Engineer: A leucine surrounded by glutamates marks this site on our target, aminopyrimidine aminohydrolase.

The target sequence: MKFSERLYQELQPIWRKNHAHPFVQGIGDGTLEKEKFRFFMVQDYLYLIDYAKLFALGAVKATDVETMGRFASLLNSTLNEEMSLHREYAKKFDVTEEEFAKATPSPTTLAYTHYMLHVGQNGTLADLVAAILPCMWSYWEIGKELNEIPGANENEFYGEWIQMYSSKEFGQLAIWCIDLLDQLTTELPEKDLKRLEEIFLNTTRFEYMFWDMSYNLAMWPTDE

The starting minibinder: MPYYFAGDPGLYREAMAMLKEMREAGSSDEEMDRAAERFIEENPGVNELYVRIANRIMKWNGR

Here is the predicted structure of the unmutated complex.
Amino acid sequence: MKFSERLYQELQPIWRKNHAHPFVQGIGDGTLEKEKFRFFMVQDYLYLIDYAKLFALGAVKATDVETMGRFASLLNSTLNEEMSLHREYAKKFDVTEEEFAKATPSPTTLAYTHYMLHVGQNGTLADLVAAILPCMWSYWEIGKELNEIPGANENEFYGEWIQMYSSKEFGQLAIWCIDLLDQLTTELPEKDLKRLEEIFLNTTRFEYMFWDMSYNLAMWPTDE
Amino acid sequence: MPYYFAGDPGLYREAMAMLKEMREAGSSDEEMDRAAERFIEENPGVNELYVRIANRIMKWNGR
């Protein structure tokens, strides 16, 4: 059994919780309040900056030029395409340039990104890939599921999100990352596989918390 | 030739500039769709997904 197949089978309960979250279902049926999605987009912008740093670390940790080049391409695309498209999309939700410039991470955003950066900096390439993969894979699975809802991909506000993450192009990225994880884990002993599974589980937990944070507009409990 | 999942960001920036200018000039949705698809066809290496999504966003912003 490939390690990715093991992860997919063992993590079904938390995968179902992610898919079932009211934020995610609200994207699909068009009922999500725009305030919640704009909050999400501001926090996700901050997340993408740190996610791009993980691609840089992936390039450093790669042991062959092809893998190094793919991580370098992902870094460049995130900084120069995805973040640009993200800002354009955010205008539909009245997110201003000033808001992006003044944005600070929520405790959830901070914990999620710092966990991934800690793992990616201190671990192996396999550790890094296990940390970053749930975001890609979960978004693709959610995107495909929501795209099956009649009219969802044509929704005035959320259709673009659904089209992006259900796309063949995004799926090819997710598949590449899944295949890289399987390649890196072929010869690993059970102890190492258990460590990687825990990393993958934790970032999947943070993904759920990111939906939940956005649904509840949750910043620091100590702020007024 | 190496494979990229990412497109050429220079071409993406050109496509975005073109779509933004067309929206500001009051181009129809149909004119913008044709321009986006022509750009993709004429510029191998651009991220086709990002151009198509950007076009949809720019059309909405022109309403």

Analyst: Every structure and outcome here is a computational prediction about the interface, and none is measured. That leucine is the target's Leu85, and the binder's third helix lies across it.

Engineer: In that helix, Tyr50 rests against the target's Glu81, Glu82, Leu85 and Met164. Characterise the binding outcome of Y50R.

Analyst: Predicted binding is impaired, so the starting design remains the incumbent, our best so far. No reliable pose emerges. Arginine could complement the glutamates, but it probably replaces the ring poorly against leucine and methionine.

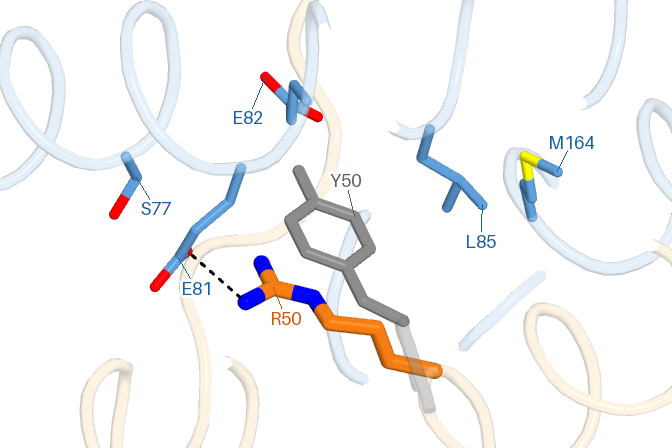
Y50R near Glu81, Glu82, Leu85 and Met164, with the old side chain gray, the new one orange and target residues blue. Throughout, dashed lines are the polar contacts of just the one model drawn; the text counts only contacts that most of the models share.

Engineer: Phe5, in the binder's opening loop, touches the target's Leu173. Which way does binding move with F5W?

Analyst: Neither way appreciably, as modelled, and Phe5 stays. Tryptophan reaches the target's Leu74 and Phe170 as well as Leu173, but the wider contact brings no evident benefit.

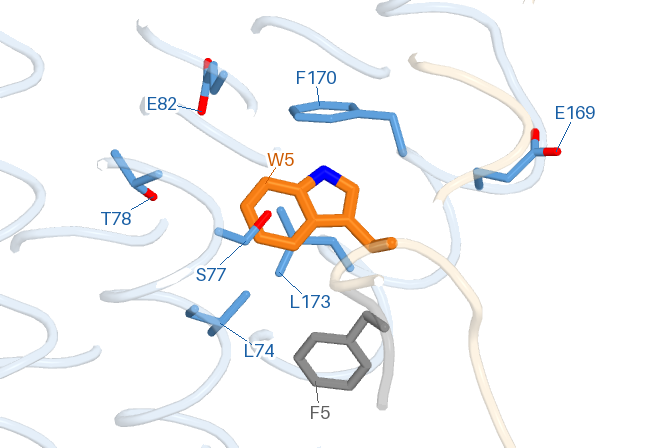
F5W beside the target's Leu74, Phe170 and Leu173.

Engineer: Now F5Y, R56P and I57R together. Phe5 meets the target's Leu173. In the third helix, Arg56 forms a salt bridge with target Glu160 and hydrogen bonds to Gln163 and the backbone of Asn153 and Asn155, while Ile57 contacts target Glu88, Tyr89 and Glu160. Does binding go down?

Analyst: Yes, predicted binding falls sharply, with no dependable pose, and the incumbent stands. Proline cannot form the salt bridge and may distort the helix, though the blame cannot be assigned to any single substitution.

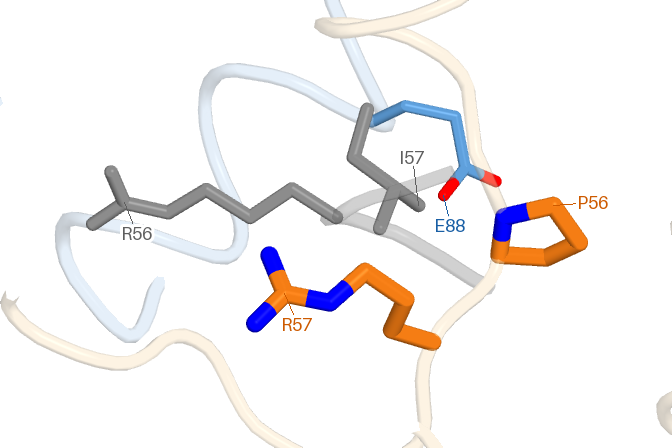
R56P and I57R near the target's Glu88, with the old binder laid onto the new pose.

Engineer: Ala54, also in the third helix, grazes the target's Leu85. If A54M were made, would binding suffer?

Analyst: No, it is predicted to improve, making this the incumbent. Methionine itself still only brushes Leu85. Elsewhere, some contacts go, while binder Pro2, Tyr3 and Asn47 pick up target Leu48, Leu85 and Glu169, respectively. The benefit may be indirect.

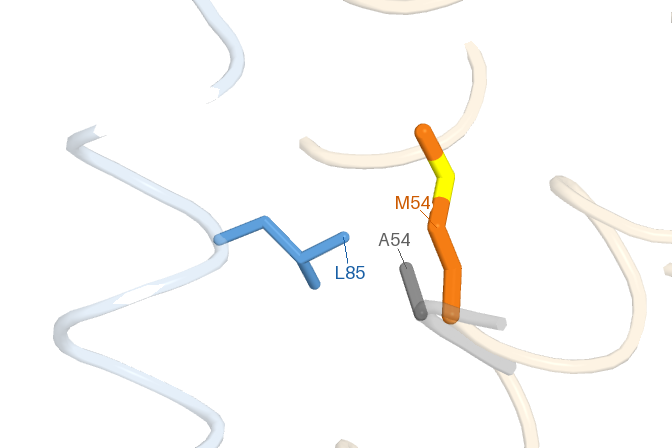
A54M beside the target's Leu85.

Engineer: Take Y4K, I53T and W60Q. The loop's Tyr4 touches target Leu74 and Leu173, and its backbone bonds to Glu82. In the third helix, Ile53 meets target Glu160 and Met164, and Trp60 lies against target Lys92, Glu156 and Phe157, hydrogen bonding to Glu156. How does this design rank?

Analyst: Far below the incumbent in computed binding, so it is dropped. The pose shifts and Lys4 finds no stable partner. Thr53 touches target Leu85 and Met164, while Gln60 only skims the surface. Losing large nonpolar side chains plausibly costs packing, but their separate effects are unresolved.

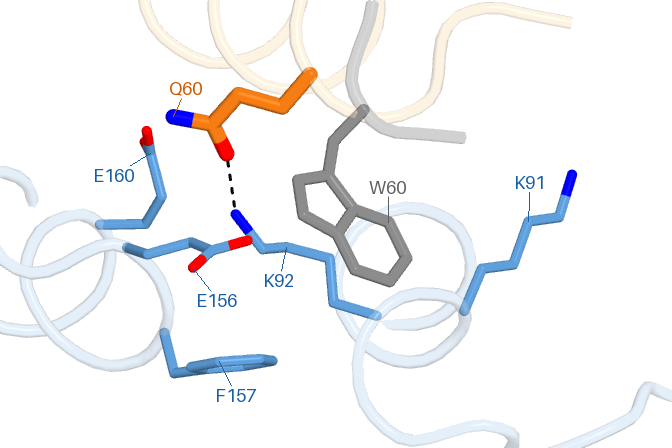
W60Q among the target's Lys92, Glu156, Phe157 and Glu160.

Engineer: Tyr12, in the binder's first helix, leans on the target's Glu81. What's the verdict on Y12A?

Analyst: Favorable: stronger predicted binding, and a new incumbent. Alanine still touches Glu81, so the ring appears dispensable. Binder Tyr4, Phe5 and Met54 now press against target Phe170, Met164 and Leu85, respectively, suggesting that less bulk lets the binder settle differently.

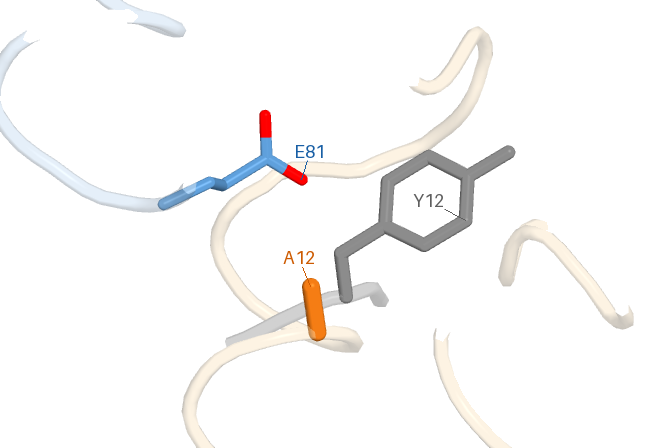
Y12A beside the target's Glu81.

Engineer: Asn61, late in the third helix, hydrogen bonds to the backbone of target Glu88 and touches Lys91. Characterise the outcome of N61I.

Analyst: Expected binding is essentially unchanged, so Asn61 stays. Isoleucine keeps the Lys91 contact and gives up the hydrogen bond. Perhaps nonpolar contact with the lysine's carbon chain compensates.

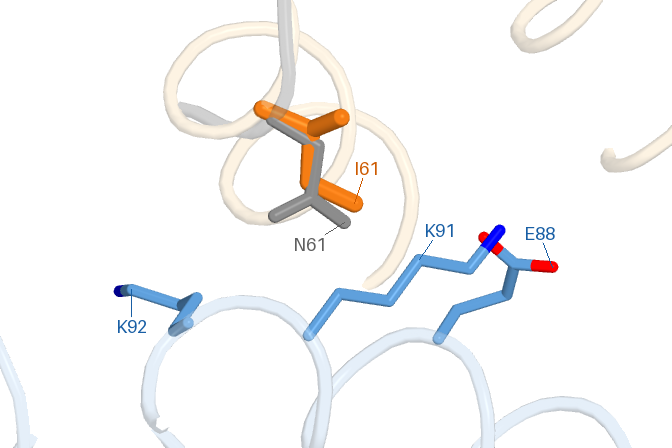
N61I near the target's Glu88, Lys91 and Lys92.

Engineer: Next are M16F, N47S and M54A. Met16 in the first helix grazes target Ser84, Asn47 in a loop grazes target Glu169, and Met54 rests on target Leu85 and Glu88. In which direction does binding change, if any?

Analyst: Upward in the predictions, and all three carry forward. Phe16 lies against target Ser84 and Glu88, Ser47 hydrogen bonds to target Glu169, and Ala54 scarcely reaches Leu85. The backbone of binder Ala6 also bonds to Glu169. This design alone cannot divide the credit, though Met54 is evidently not essential.

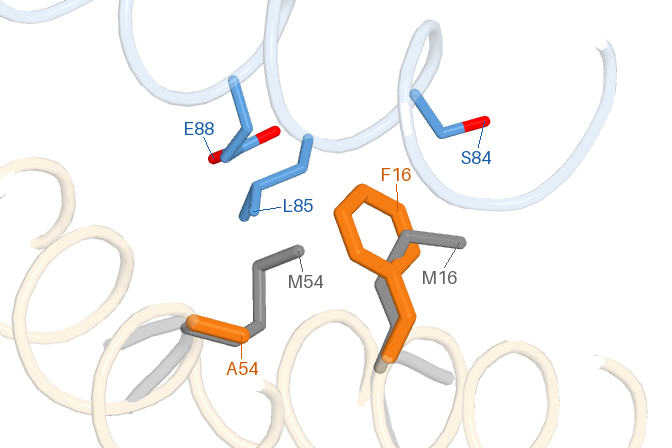
M16F and M54A around the target's Ser84, Leu85 and Glu88.

Engineer: With Phe16 now on the target's Ser84 and Glu88, does binding go down after F16L?

Analyst: Yes, modelled binding goes down, and Phe16 stays. Leucine touches the same residues, but target Glu88 trades a salt bridge with binder Arg23 for one with Lys20 and loses a hydrogen bond from Asn61. A broad, flat ring may fit this helix surface better than a branched chain.

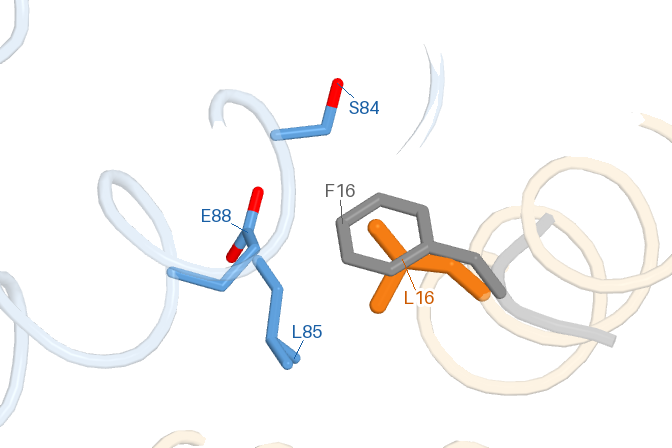
F16L against the target's Ser84, Leu85 and Glu88.

Engineer: The loop's Ser47 hydrogen bonds to target Glu169. Would binding suffer on reverting it with S47N?

Analyst: Yes, it is predicted to suffer, so serine is retained. Asparagine hardly reaches Glu169, and the bond from binder Ala6 to that glutamate disappears too. This isolates a contribution from Ser47, whose short side chain probably places its hydroxyl well for the carboxylate.

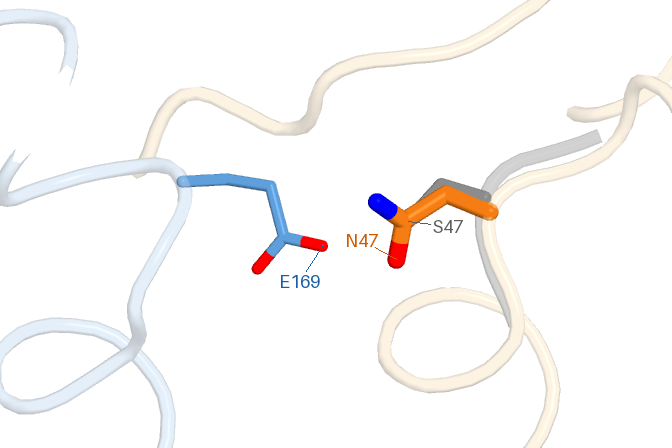
S47N beside the target's Glu169.

Engineer: The binder's Asn61 now bonds to target Glu88 and to the backbone of both Glu88 and Lys92, while touching Lys91. Where does N61D rank against the incumbent?

Analyst: Below it in predicted binding, so it is set aside. Aspartate holds no lasting contact. Since isoleucine is tolerated in an earlier design, lost hydrogen bonds may be only part of the cause, with repulsion from Glu88 a likely addition.

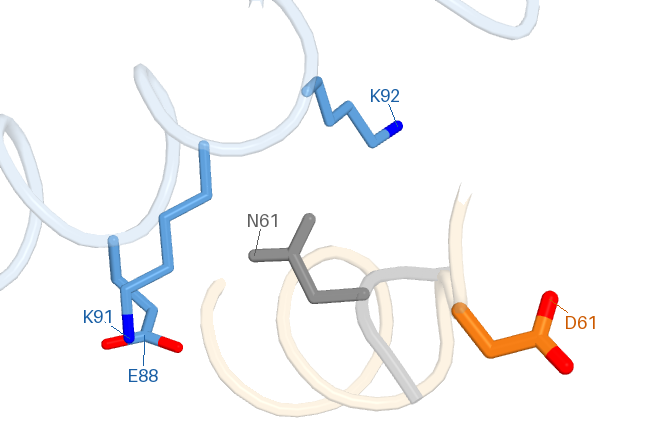
N61D near the target's Glu88, Lys91 and Lys92.

Engineer: Back to the first helix, where Phe16 covers target Ser84 and Glu88. What's the verdict on F16W?

Analyst: Indifferent: no real change in computed binding, and phenylalanine remains. Tryptophan keeps both contacts and adds target Leu85. Taken with the leucine result, this suggests that an aromatic face matters and extra size adds little.

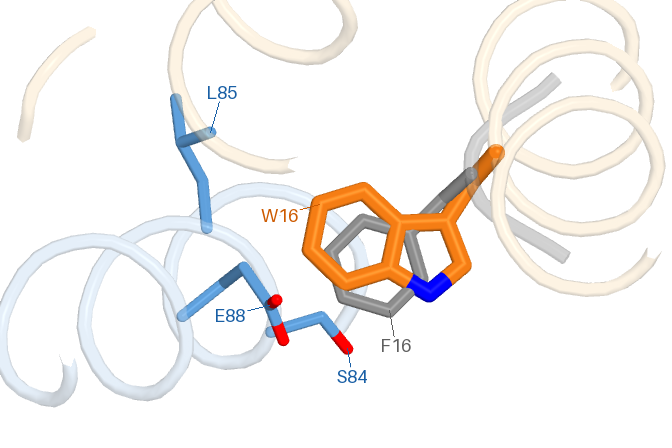
F16W against the target's Ser84, Leu85 and Glu88.

Engineer: Leu49, early in the third helix, lightly brushes target Gln163, Met164, Ser167 and Glu169. How would you characterise L49F?

Analyst: It impairs predicted binding, so Leu49 stays. The ring sits more fully against Gln163, Met164 and Ser167, yet binder Tyr50, Arg56 and Asn61 each lose a hydrogen bond to the target's backbone. The added bulk may nudge the whole helix out of position.

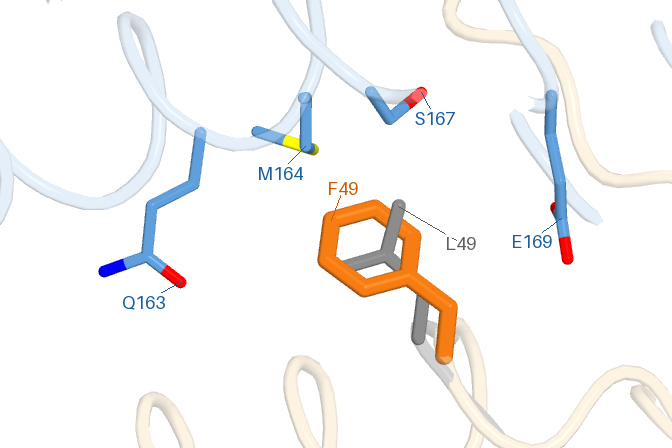
L49F among the target's Gln163, Met164, Ser167 and Glu169.

Engineer: Pro2, in the opening loop, contacts target Leu48, Tyr51 and Thr78. Indicate the direction of any change with P2L.

Analyst: No clear change in binding is predicted, and proline is kept. Leucine meets target Tyr51, Phe55 and Met136, with a backbone bond to Tyr165. Meanwhile binder Met1 leaves target Tyr51, Cys135 and Met136 for Phe40, Asp44 and Trp161. It looks like an even exchange.

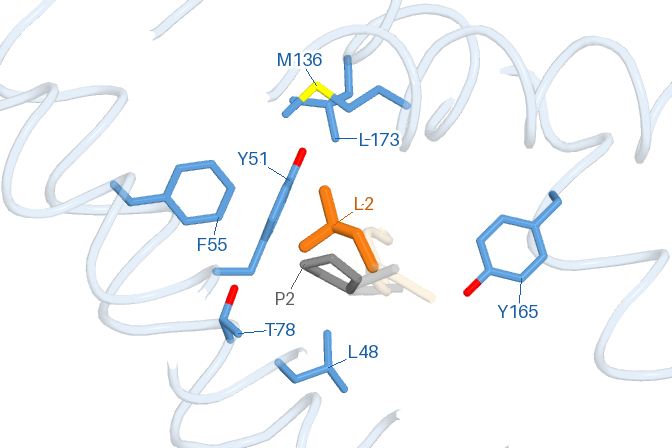
P2L near the target's Leu48, Tyr51, Phe55, Thr78, Met136 and Tyr165.

Engineer: The third helix's Ile57 sits among target Glu88, Tyr89, Lys92 and Glu160. Does binding drop with I57Y?

Analyst: Yes, steeply in the predictions, and the incumbent holds. Tyrosine touches target Leu85, Glu88, Tyr89 and Glu160, but binder Ala6 and Arg56 lose hydrogen bonds, and Ile53 leaves target Gln163. The space probably cannot take a long ring without disturbing the surrounding interface.

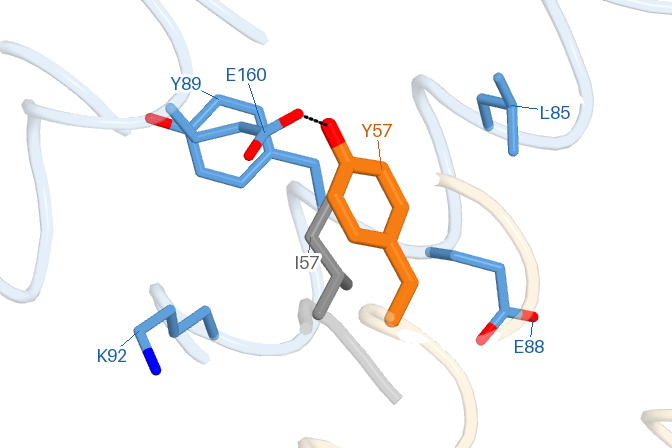
I57Y among the target's Leu85, Glu88, Tyr89, Lys92 and Glu160.

Engineer: Met1, at the binder's tip, contacts target Tyr51, Cys135, Met136, Tyr139, Tyr165 and Phe170, and its backbone bonds to Asp44 and Tyr165. Would binding suffer with M1G?

Analyst: No, it is expected to improve, and this design becomes the incumbent. Glycine's backbone bonds to target Asp44 and Tyr139. Binder Pro2 moves from target Leu48 and Thr78 onto Cys135 and Met136, with a backbone bond to Tyr165. Removing the side chain apparently lets proline take over much of methionine's place.

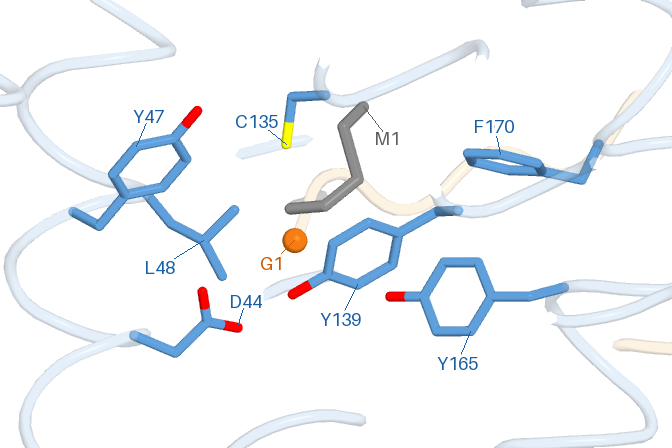
M1G near the target's Asp44, Cys135, Tyr139, Tyr165 and Phe170.

Engineer: Which design ranks highest overall?

Analyst: That one, with predicted binding far better than the start. It carries M1G, Y12A, M16F and N47S, and position 54 is back to alanine.

Its sequence: GPYYFAGDPGLAREAFAMLKEMREAGSSDEEMDRAAERFIEENPGVSELYVRIANRIMKWNGR

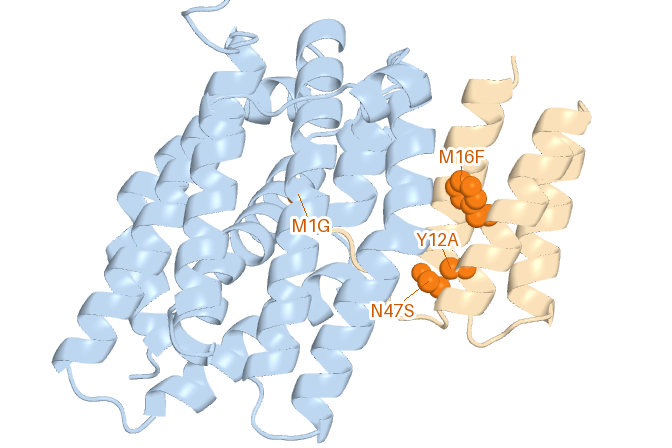
The final complex, with the target pale blue, the binder pale orange and side chains that differ from the start as orange spheres.

Engineer: So what does this target want from a binder?

Analyst: The predictions favor a helix that lays Tyr50 and Ile53 over the target's Leu85 and fits a compact Ile57 beside its Tyr89. Further along, binder Arg56 pairs with target Glu160 and binder Trp60 covers target Lys92 and Phe157, although positions 53, 56 and 60 change only in combinations. Around that helix, they favor glycine at binder position 1, a small residue at 12, an aromatic ring at 16, and serine at 47 to bond with target Glu169.

They disfavor arginine at 50, aspartate at 61 and bulky rings at 49 or 57. Enlarging positions 2, 5 or 16 brings no clear gain. In these models, a side chain's extra contacts have to be weighed against what its neighbors lose.